Designing a nanobody against a Pentatominae E3 ubiquitin-protein ligase

The starting design is a nanobody (VHH) with this sequence: QVQLQESGGGSVQAGGSLKLSCAASGRSLSDYPVGWFRQAPGQDREFVATIFRSGGTFYADSVKGRFTISRDNAKNTGYLQMNSLKPEDTAVYYCAAQRLYGAGLIGLVDYWGQGTQVTVSS

Its target is an E3 ubiquitin-protein ligase from Pentatominae, or possibly one domain of it: MSQIVLKCRQCRKQLLDSTISPILSGHNSVLDAKSIIYPYCDNDCEDIINSLYLEETSFPEWILSSVDEAGWKKGKVKCPKCSARVGSFDFVSGRKCKCNENVLPPLHLIKSKVDFQLIETLD

A model of the two together, with the target as the first chain:
Amino acid sequence: MSQIVLKCRQCRKQLLDSTISPILSGHNSVLDAKSIIYPYCDNDCEDIINSLYLEETSFPEWILSSVDEAGWKKGKVKCPKCSARVGSFDFVSGRKCKCNENVLPPLHLIKSKVDFQLIETLD
Amino acid sequence: QVQLQESGGGSVQAGGSLKLSCAASGRSLSDYPVGWFRQAPGQDREFVATIFRSGGTFYADSVKGRFTISRDNAKNTGYLQMNSLKPEDTAVYYCAAQRLYGAGLIGLVDYWGQGTQVTVSS
């Protein structure tokens, strides 16, 4: 029953809530907190384990606005408070994972640019 | 399986308008980015427009500002409104249910329609 909150490493602005916006691997699997901390890929996909991907239909409004402004092409994802780069997107190139098994999701946050916080919900 | 059927093609004079429809059966189009491609005689099939699952749109430069892609998930149908048509828009137009990611890549299309002819005369 864990909620993961991502915050900008630079200014601590909350960027994403995993209960609203699922966090994905480069292979489109929903990640839990353990998978974010201890990422694993059977193939040599280390480049994608440094990225946290978002599901398009669940983009936070500030991300959706940035994608709209870029015409759904390519761009950088910047913190809405401090403008630090926290990720990027590319909807048009169809880049594949190094393992050649998957086309990577088009928008990611860079793990080293965000902090995550695990929040447990008692029921 | 998804089956796609285009309609709305035809002949029109330059400057005119047409609206293409793409009716889907079998599965919901809401699971796919929906695309339109076209193929003129003797040419490769080329990208025209995509509407993403969240409603965002992306257009080829040659049609931007003149064409509008849309979808109605309740009717399981995609649309392409084509305005200010030019003779170079003459082609067979294909609807596509695209694989996630890689808009405009023909090899990443899961399902194609059969095509509808659009002819723009000067």
């Amino acid at each position: 029953m864990s909620q993961i909150v991502l915050k900008c490493r630079q200014c601590r602005k909350q960027l994403l809530d995993s209960t609203i916006s699922p966090i994905l691997s480069g292979h489109n699997s929903v990640l839990d907190a353990k998978s974010i901390i201890y990422p694993y890929c059977d193939n040599d996909c280390e480049d994608i384990i440094n990225s946290l991907y978002l599901e398009e239909t669940s983009f936070p409004e500030w991300i959706l606005s940035s994608v709209d402004e870029a015409g759904w092409k390519k761009g950088k994802v910047k913190c809405p408070k401090c403008s630090a780069r926290v990720g990027s997107f590319d909807f048009v190139s169809g880049r594949k994972c190094k393992c050649n098994e998957n086309v990577l999701p088009p928008l990611h946050l860079i793990k080293s640019k965000v902090d995550f916080q695990l929040i447990e919900t008692l029921d | 399986q998804v089956q796609l059927q285009e309609s709305g093609g035809g002949s029109v004079q330059a400057g005119g308008s047409l609206k293409l429809s793409c009716a889907a059966s079998g599965r919901s189009l809401s699971d796919y980015p929906v695309g339109w491609f076209r193929q003129a005689p003797g040419q490769d099939r080329e990208f025209v427009a995509t509407i993403f699952r969240s409603g965002g749109t992306f257009y080829a430069d040659s049609v931007k500002g003149r064409f509008t892609i849309s979808r109605d998930n309740a009717k399981n149908t995609g649309y392409l409104q084509m305005n200010s048509l030019k003779p170079e828009d003459t082609a067979v137009y294909y609807c596509a249910a695209q694989r996630l990611y890689g808009a405009g890549l023909i090899g990443l299309v899961d399902y194609w329609g059969q095509g509808t002819q659009v002819t723009v005369s000067s």

The nanobody sits on the target through CDR2 and CDR3. In CDR2, R53 and S54 meet the target's acidic E55 and E56, while F52 and F58 rest against target W72, K73, F91 and V92. In CDR3, Y101 contacts target N28 and the stretch from V103 to P106, and L108 touches target V103. Numbering is sequential along each chain and follows no antibody scheme.

All structures and effects on binding here are computed, not measured, and reflect how a structure prediction model judges the interface. Each design is made from, and compared with, the best one so far, called the template.

Q: In CDR3, A103 only grazes target F91 and V92. What does A103->M do?

A: Predicted binding is reduced, and the template stays. The model cannot place this design reliably, but methionine may be too long for the space.

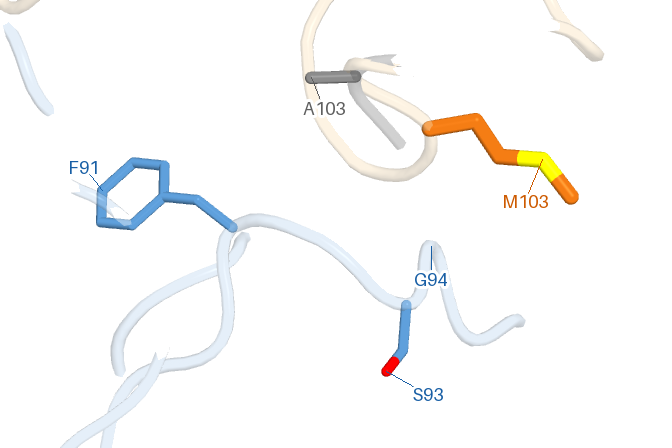
A103->M near target F91, S93 and G94, with the old side chain gray, the new one orange and target residues blue. Throughout, dashed lines are the polar contacts of just the one model drawn; the text counts only contacts that most of the models share.

Q: In CDR2, S54 lies against target E56 and hydrogen bonds to it. How does S54->L fare?

A: Predicted affinity decreases sharply, and no dependable pose emerges. Leucine lacks the hydroxyl and adds bulk, which probably spoils a close polar fit.

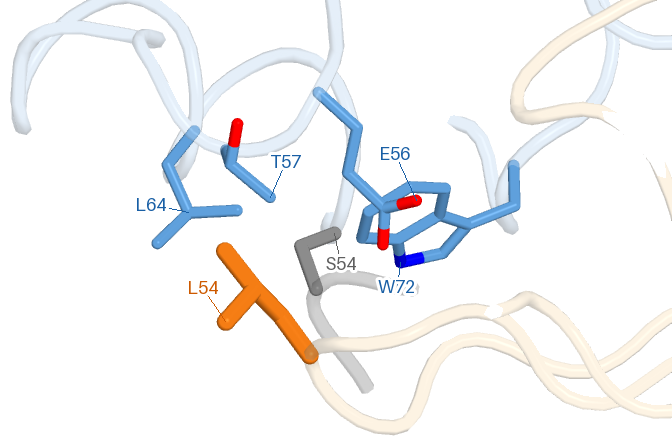
S54->L with target E56, T57, L64 and W72.

Q: G104 in CDR3 has no consistent contact with the target. What follows from G104->A?

A: Predicted binding is improved, and this design becomes the template. Binder A104 forms a main-chain hydrogen bond with the backbone of target V92, while binder L108 leaves target V103. Alanine is less flexible than glycine and may steady the loop for this pairing.

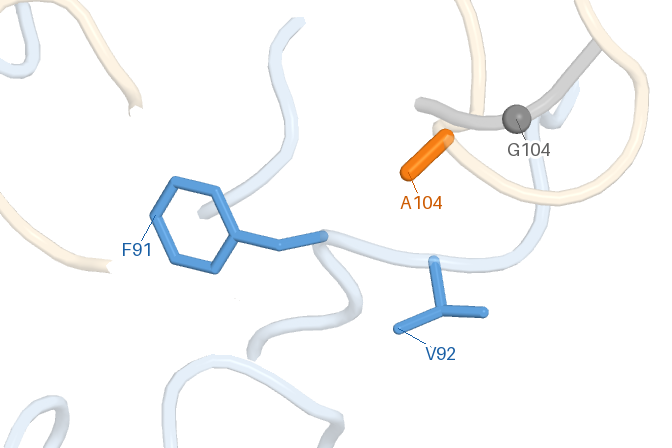
G104->A beside target F91 and V92.

Q: Binder R53 forms salt bridges with target E55 and E56 and leans on T57. Binder Y101 hydrogen bonds to target N28 and E55 and touches V103, P105 and P106. What happens with R53->T plus Y101->S?

A: The pair is predicted to be strongly deleterious, with an uncertain pose. Losing either the positive charge or the aromatic surface could be responsible.

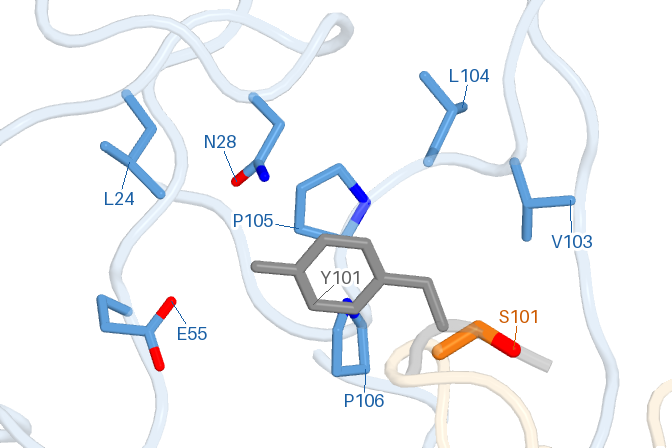
Y101->S laid onto the template's pose, with target residues including N28, E55, V103 and P106.

Q: What if R53->I alone replaces the CDR2 arginine that pairs with target E55 and E56?

A: This is expected to reduce affinity greatly. No reliable contacts can be read, but isoleucine cannot form salt bridges and probably suits the acidic patch poorly.

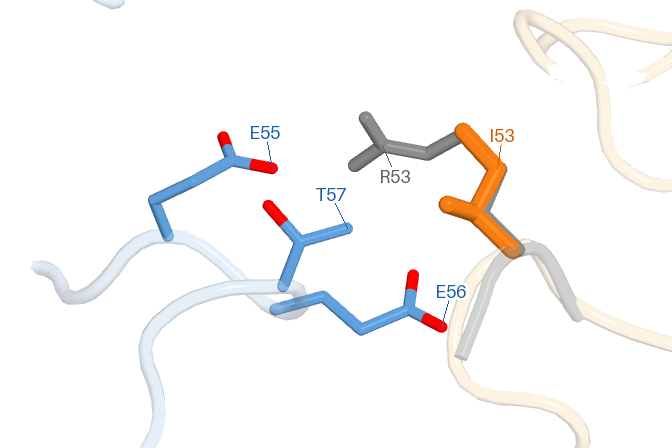
R53->I laid onto the template's pose, near target E55, E56 and T57.

Q: S54->N puts an amide where the binder's serine hydrogen bonds to target E56. What is the effect?

A: Predicted binding is much reduced, and the placement is unclear. Since polar asparagine and nonpolar leucine both fare badly, serine's small size and hydroxyl geometry seem to matter.

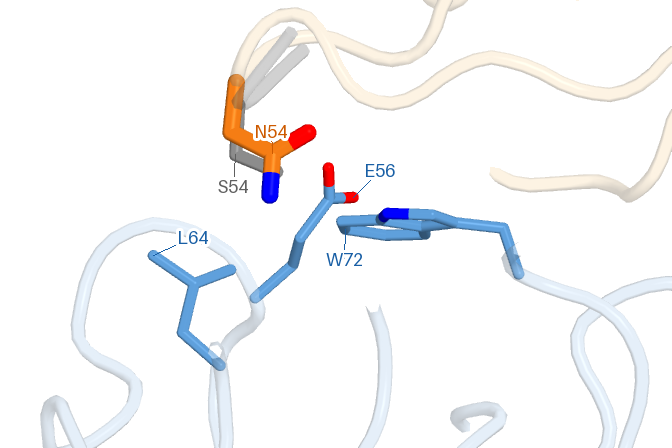
S54->N laid onto the template's pose, near target E56, L64 and W72.

Q: Binder S54 contacts target E56, and binder Y101 reaches target N28, E55 and nearby nonpolar residues. How does S54->L with Y101->R compare?

A: Predicted affinity decreases steeply, with no trustworthy pose. S54->L alone may be enough to explain this, so the arginine cannot be judged separately.

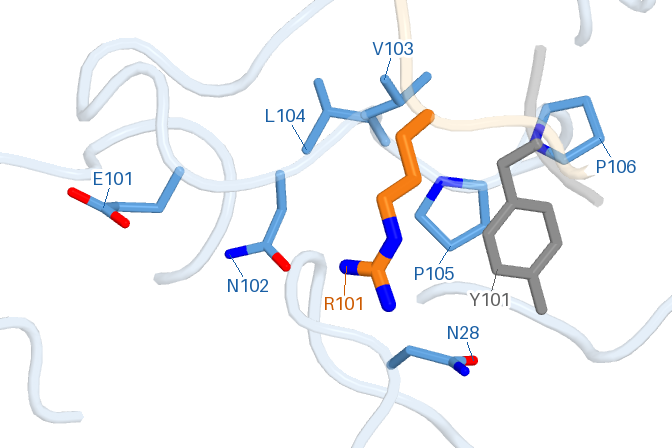
Y101->R laid onto the template's pose, near target N28 and E101 through P106.

Q: What does R53->T do by itself, at the CDR2 position touching target E55, E56 and T57?

A: It is predicted to be highly deleterious, and the pose is unresolved. Threonine, like isoleucine, presumably lacks the charge and reach needed here. The earlier double substitution therefore says little about Y101->S.

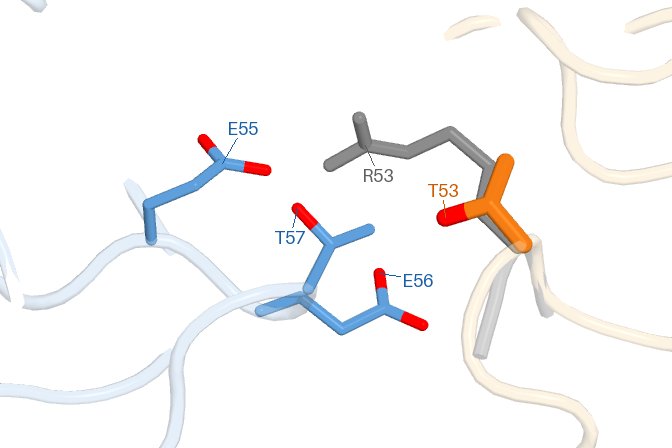
R53->T laid onto the template's pose, near target E55, E56 and T57.

Q: In CDR2, F52 rests on target W72 and F91, and G56 brushes that same tryptophan. What comes of F52->S with G56->K?

A: Predicted binding is greatly reduced, and the model finds no convincing arrangement. Lost aromatic packing, crowding by lysine, or both may be the cause.

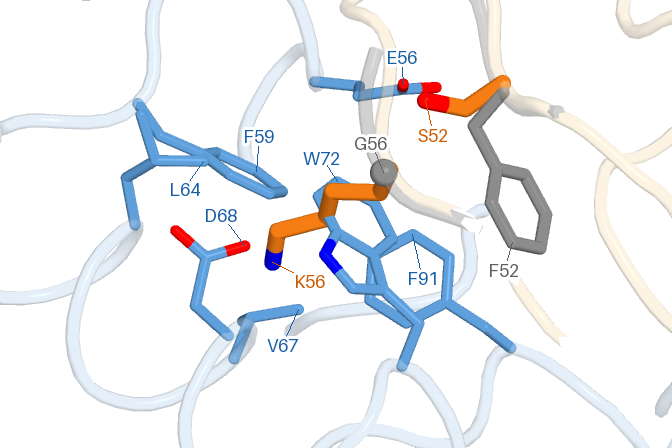
F52->S and G56->K laid onto the template's pose, with target residues including D68, W72 and F91.

Q: Binder G56 skims target W72, while binder F58 lies against target K73 and V92. What about G56->V with F58->Q?

A: Together they are expected to reduce affinity sharply, and the pose is uncertain. Valine may strain the loop and glutamine may give up nonpolar packing, but their effects cannot be separated.

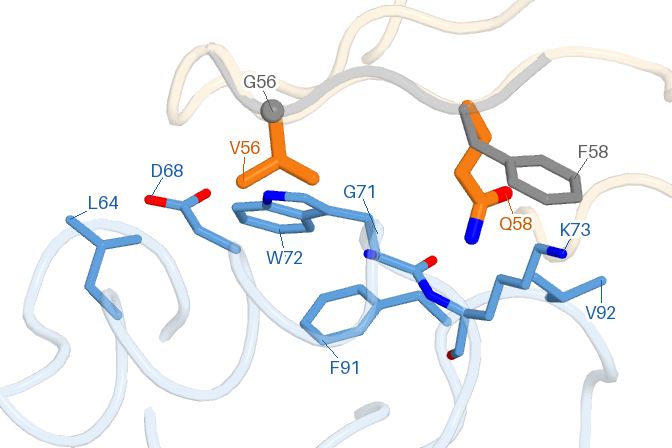
G56->V and F58->Q laid onto the template's pose, with target residues including W72, K73 and V92.

Q: Neither R99 nor L100 in CDR3 touches the target consistently. What do R99->K and L100->R do together?

A: Predicted affinity increases, and both join the template. Binder K99 still has no stable contact, and R100 just reaches target E55. Binder A104 and L105 gain backbone hydrogen bonds with target F91 and V92, respectively. The loop may settle better, though neither substitution can be credited alone.

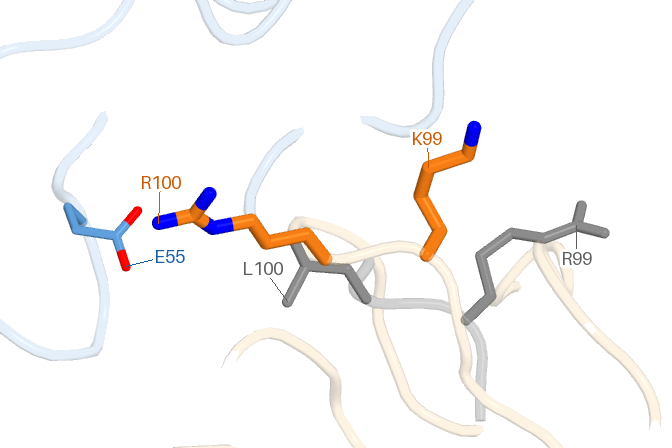
R99->K and L100->R with target E55.

Q: P33 in CDR1 makes no lasting contact with the target. How does P33->L fare?

A: Predicted binding is greatly improved, making this the new template. L33 has no steady target contact either, but binder R100 now rests on target V103, and binder Y101 trades packing on target N28 for packing and a hydrogen bond with E56. Binder R53 loses its salt bridge to target E56, and binder K64 is no longer near the like charge of target K73. The effect appears indirect, perhaps through repositioned loops.

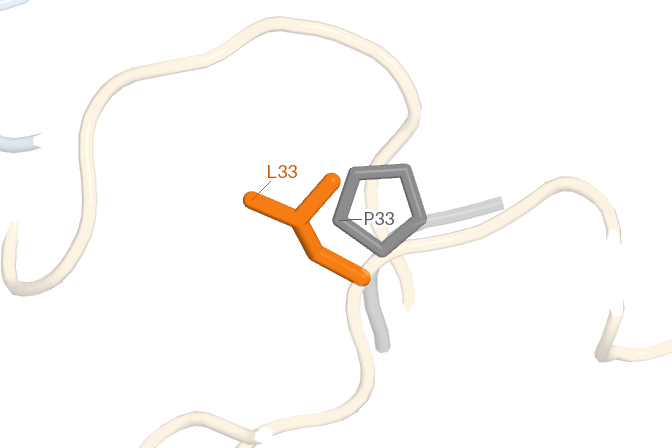
P33->L, with no target residue close enough to be drawn.

Q: Binder Y101 now hydrogen bonds to target E56 and lies against E56, F91 and P106. What does Y101->I do?

A: Predicted affinity decreases greatly. Isoleucine keeps target F91 and P106 but loses E56, although binder R53 regains its salt bridge there. Tyrosine probably fits because it serves both polar and nonpolar neighbors.

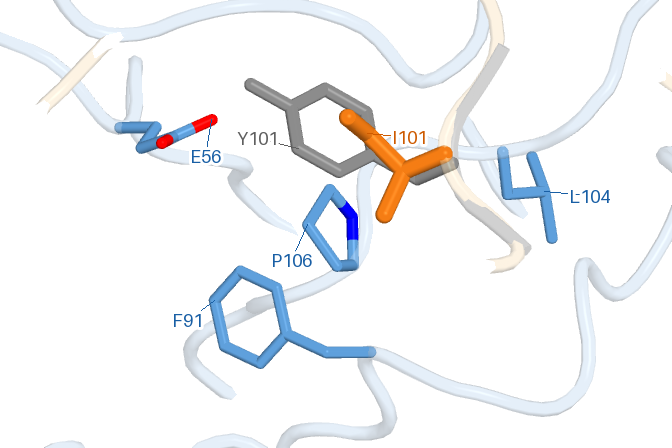
Y101->I with target E56, F91, L104 and P106.

Q: F58->Y adds a hydroxyl to the CDR2 ring touching target K73 and V92. What is the result?

A: Predicted binding is essentially unchanged, so the template keeps phenylalanine. Tyrosine makes the same contacts, suggesting that the ring does the work.

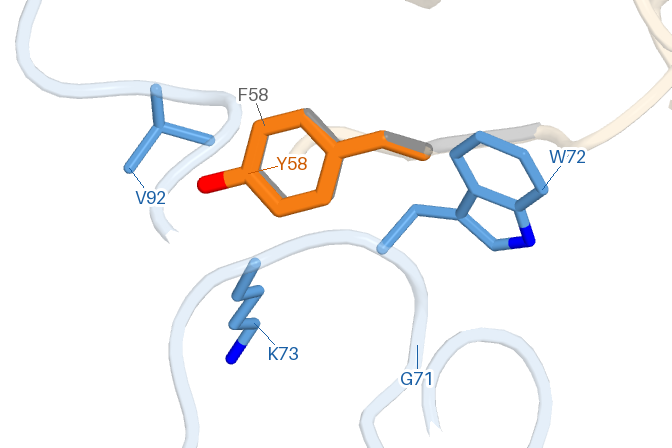
F58->Y with target G71, W72, K73 and V92.

Q: In CDR3, G102 shares a backbone hydrogen bond with target F91. What follows from G102->A?

A: The substitution is predicted to be strongly deleterious. That bond disappears, alanine only grazes target F91 through G94, and binder L105 loses contact with target S93. Such a close backbone approach may leave no room for a methyl group.

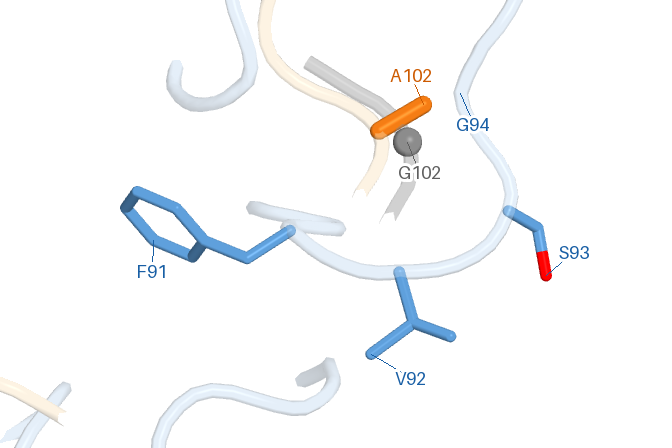
G102->A with target F91, V92, S93 and G94.

Q: What happens when F52->M replaces the CDR2 ring lying against target W72 and F91?

A: Predicted binding is much reduced. Methionine touches the same two residues, while binder L108 loses a contact with target V103 that the template has regained. The contacts hardly explain so large a drop, but a flat ring may fit the aromatic pair better than a flexible chain.

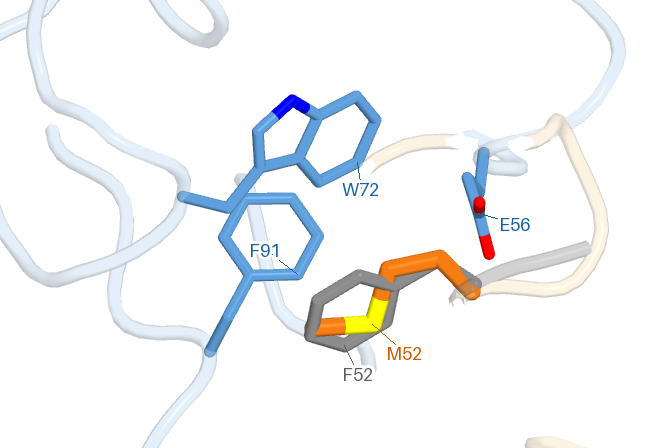
F52->M with target E56, W72 and F91.

The best design carries P33->L, R99->K, L100->R and G104->A. Its interface is modelled with confidence, and its predicted binding is greatly improved over the start.

Its sequence is: QVQLQESGGGSVQAGGSLKLSCAASGRSLSDYLVGWFRQAPGQDREFVATIFRSGGTFYADSVKGRFTISRDNAKNTGYLQMNSLKPEDTAVYYCAAQKRYGAALIGLVDYWGQGTQVTVSS

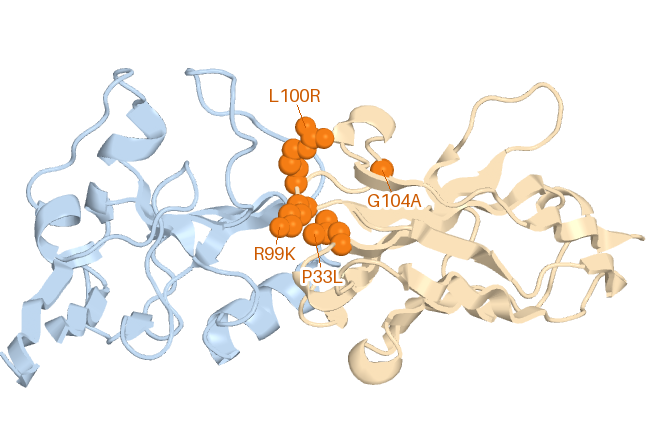
The whole final complex, with the target pale blue, the binder pale orange and side chains that differ from the start as orange spheres.

Against this mostly loop-built site, the predictions favor a CDR2 with phenylalanine at 52 for target W72 and F91, a long, positive arginine at 53 for target E55, and a small serine at 54 for target E56. At binder position 58, either phenylalanine or tyrosine suits target K73 and V92.

In CDR3, they favor tyrosine at 101 to span target E56, F91 and P106, followed by glycine and alanine, whose backbones both bond to target F91. Binder R100 and L108 cover target V103, and binder L105 meets target S93. Leucine at binder position 33 and alanine at 104 are also favored, probably for their effect on loop shape.

The predictions argue against giving the binder a short, neutral residue at 53, extra bulk at 54, 102 or 103, or a nonaromatic side chain at 52 or 101.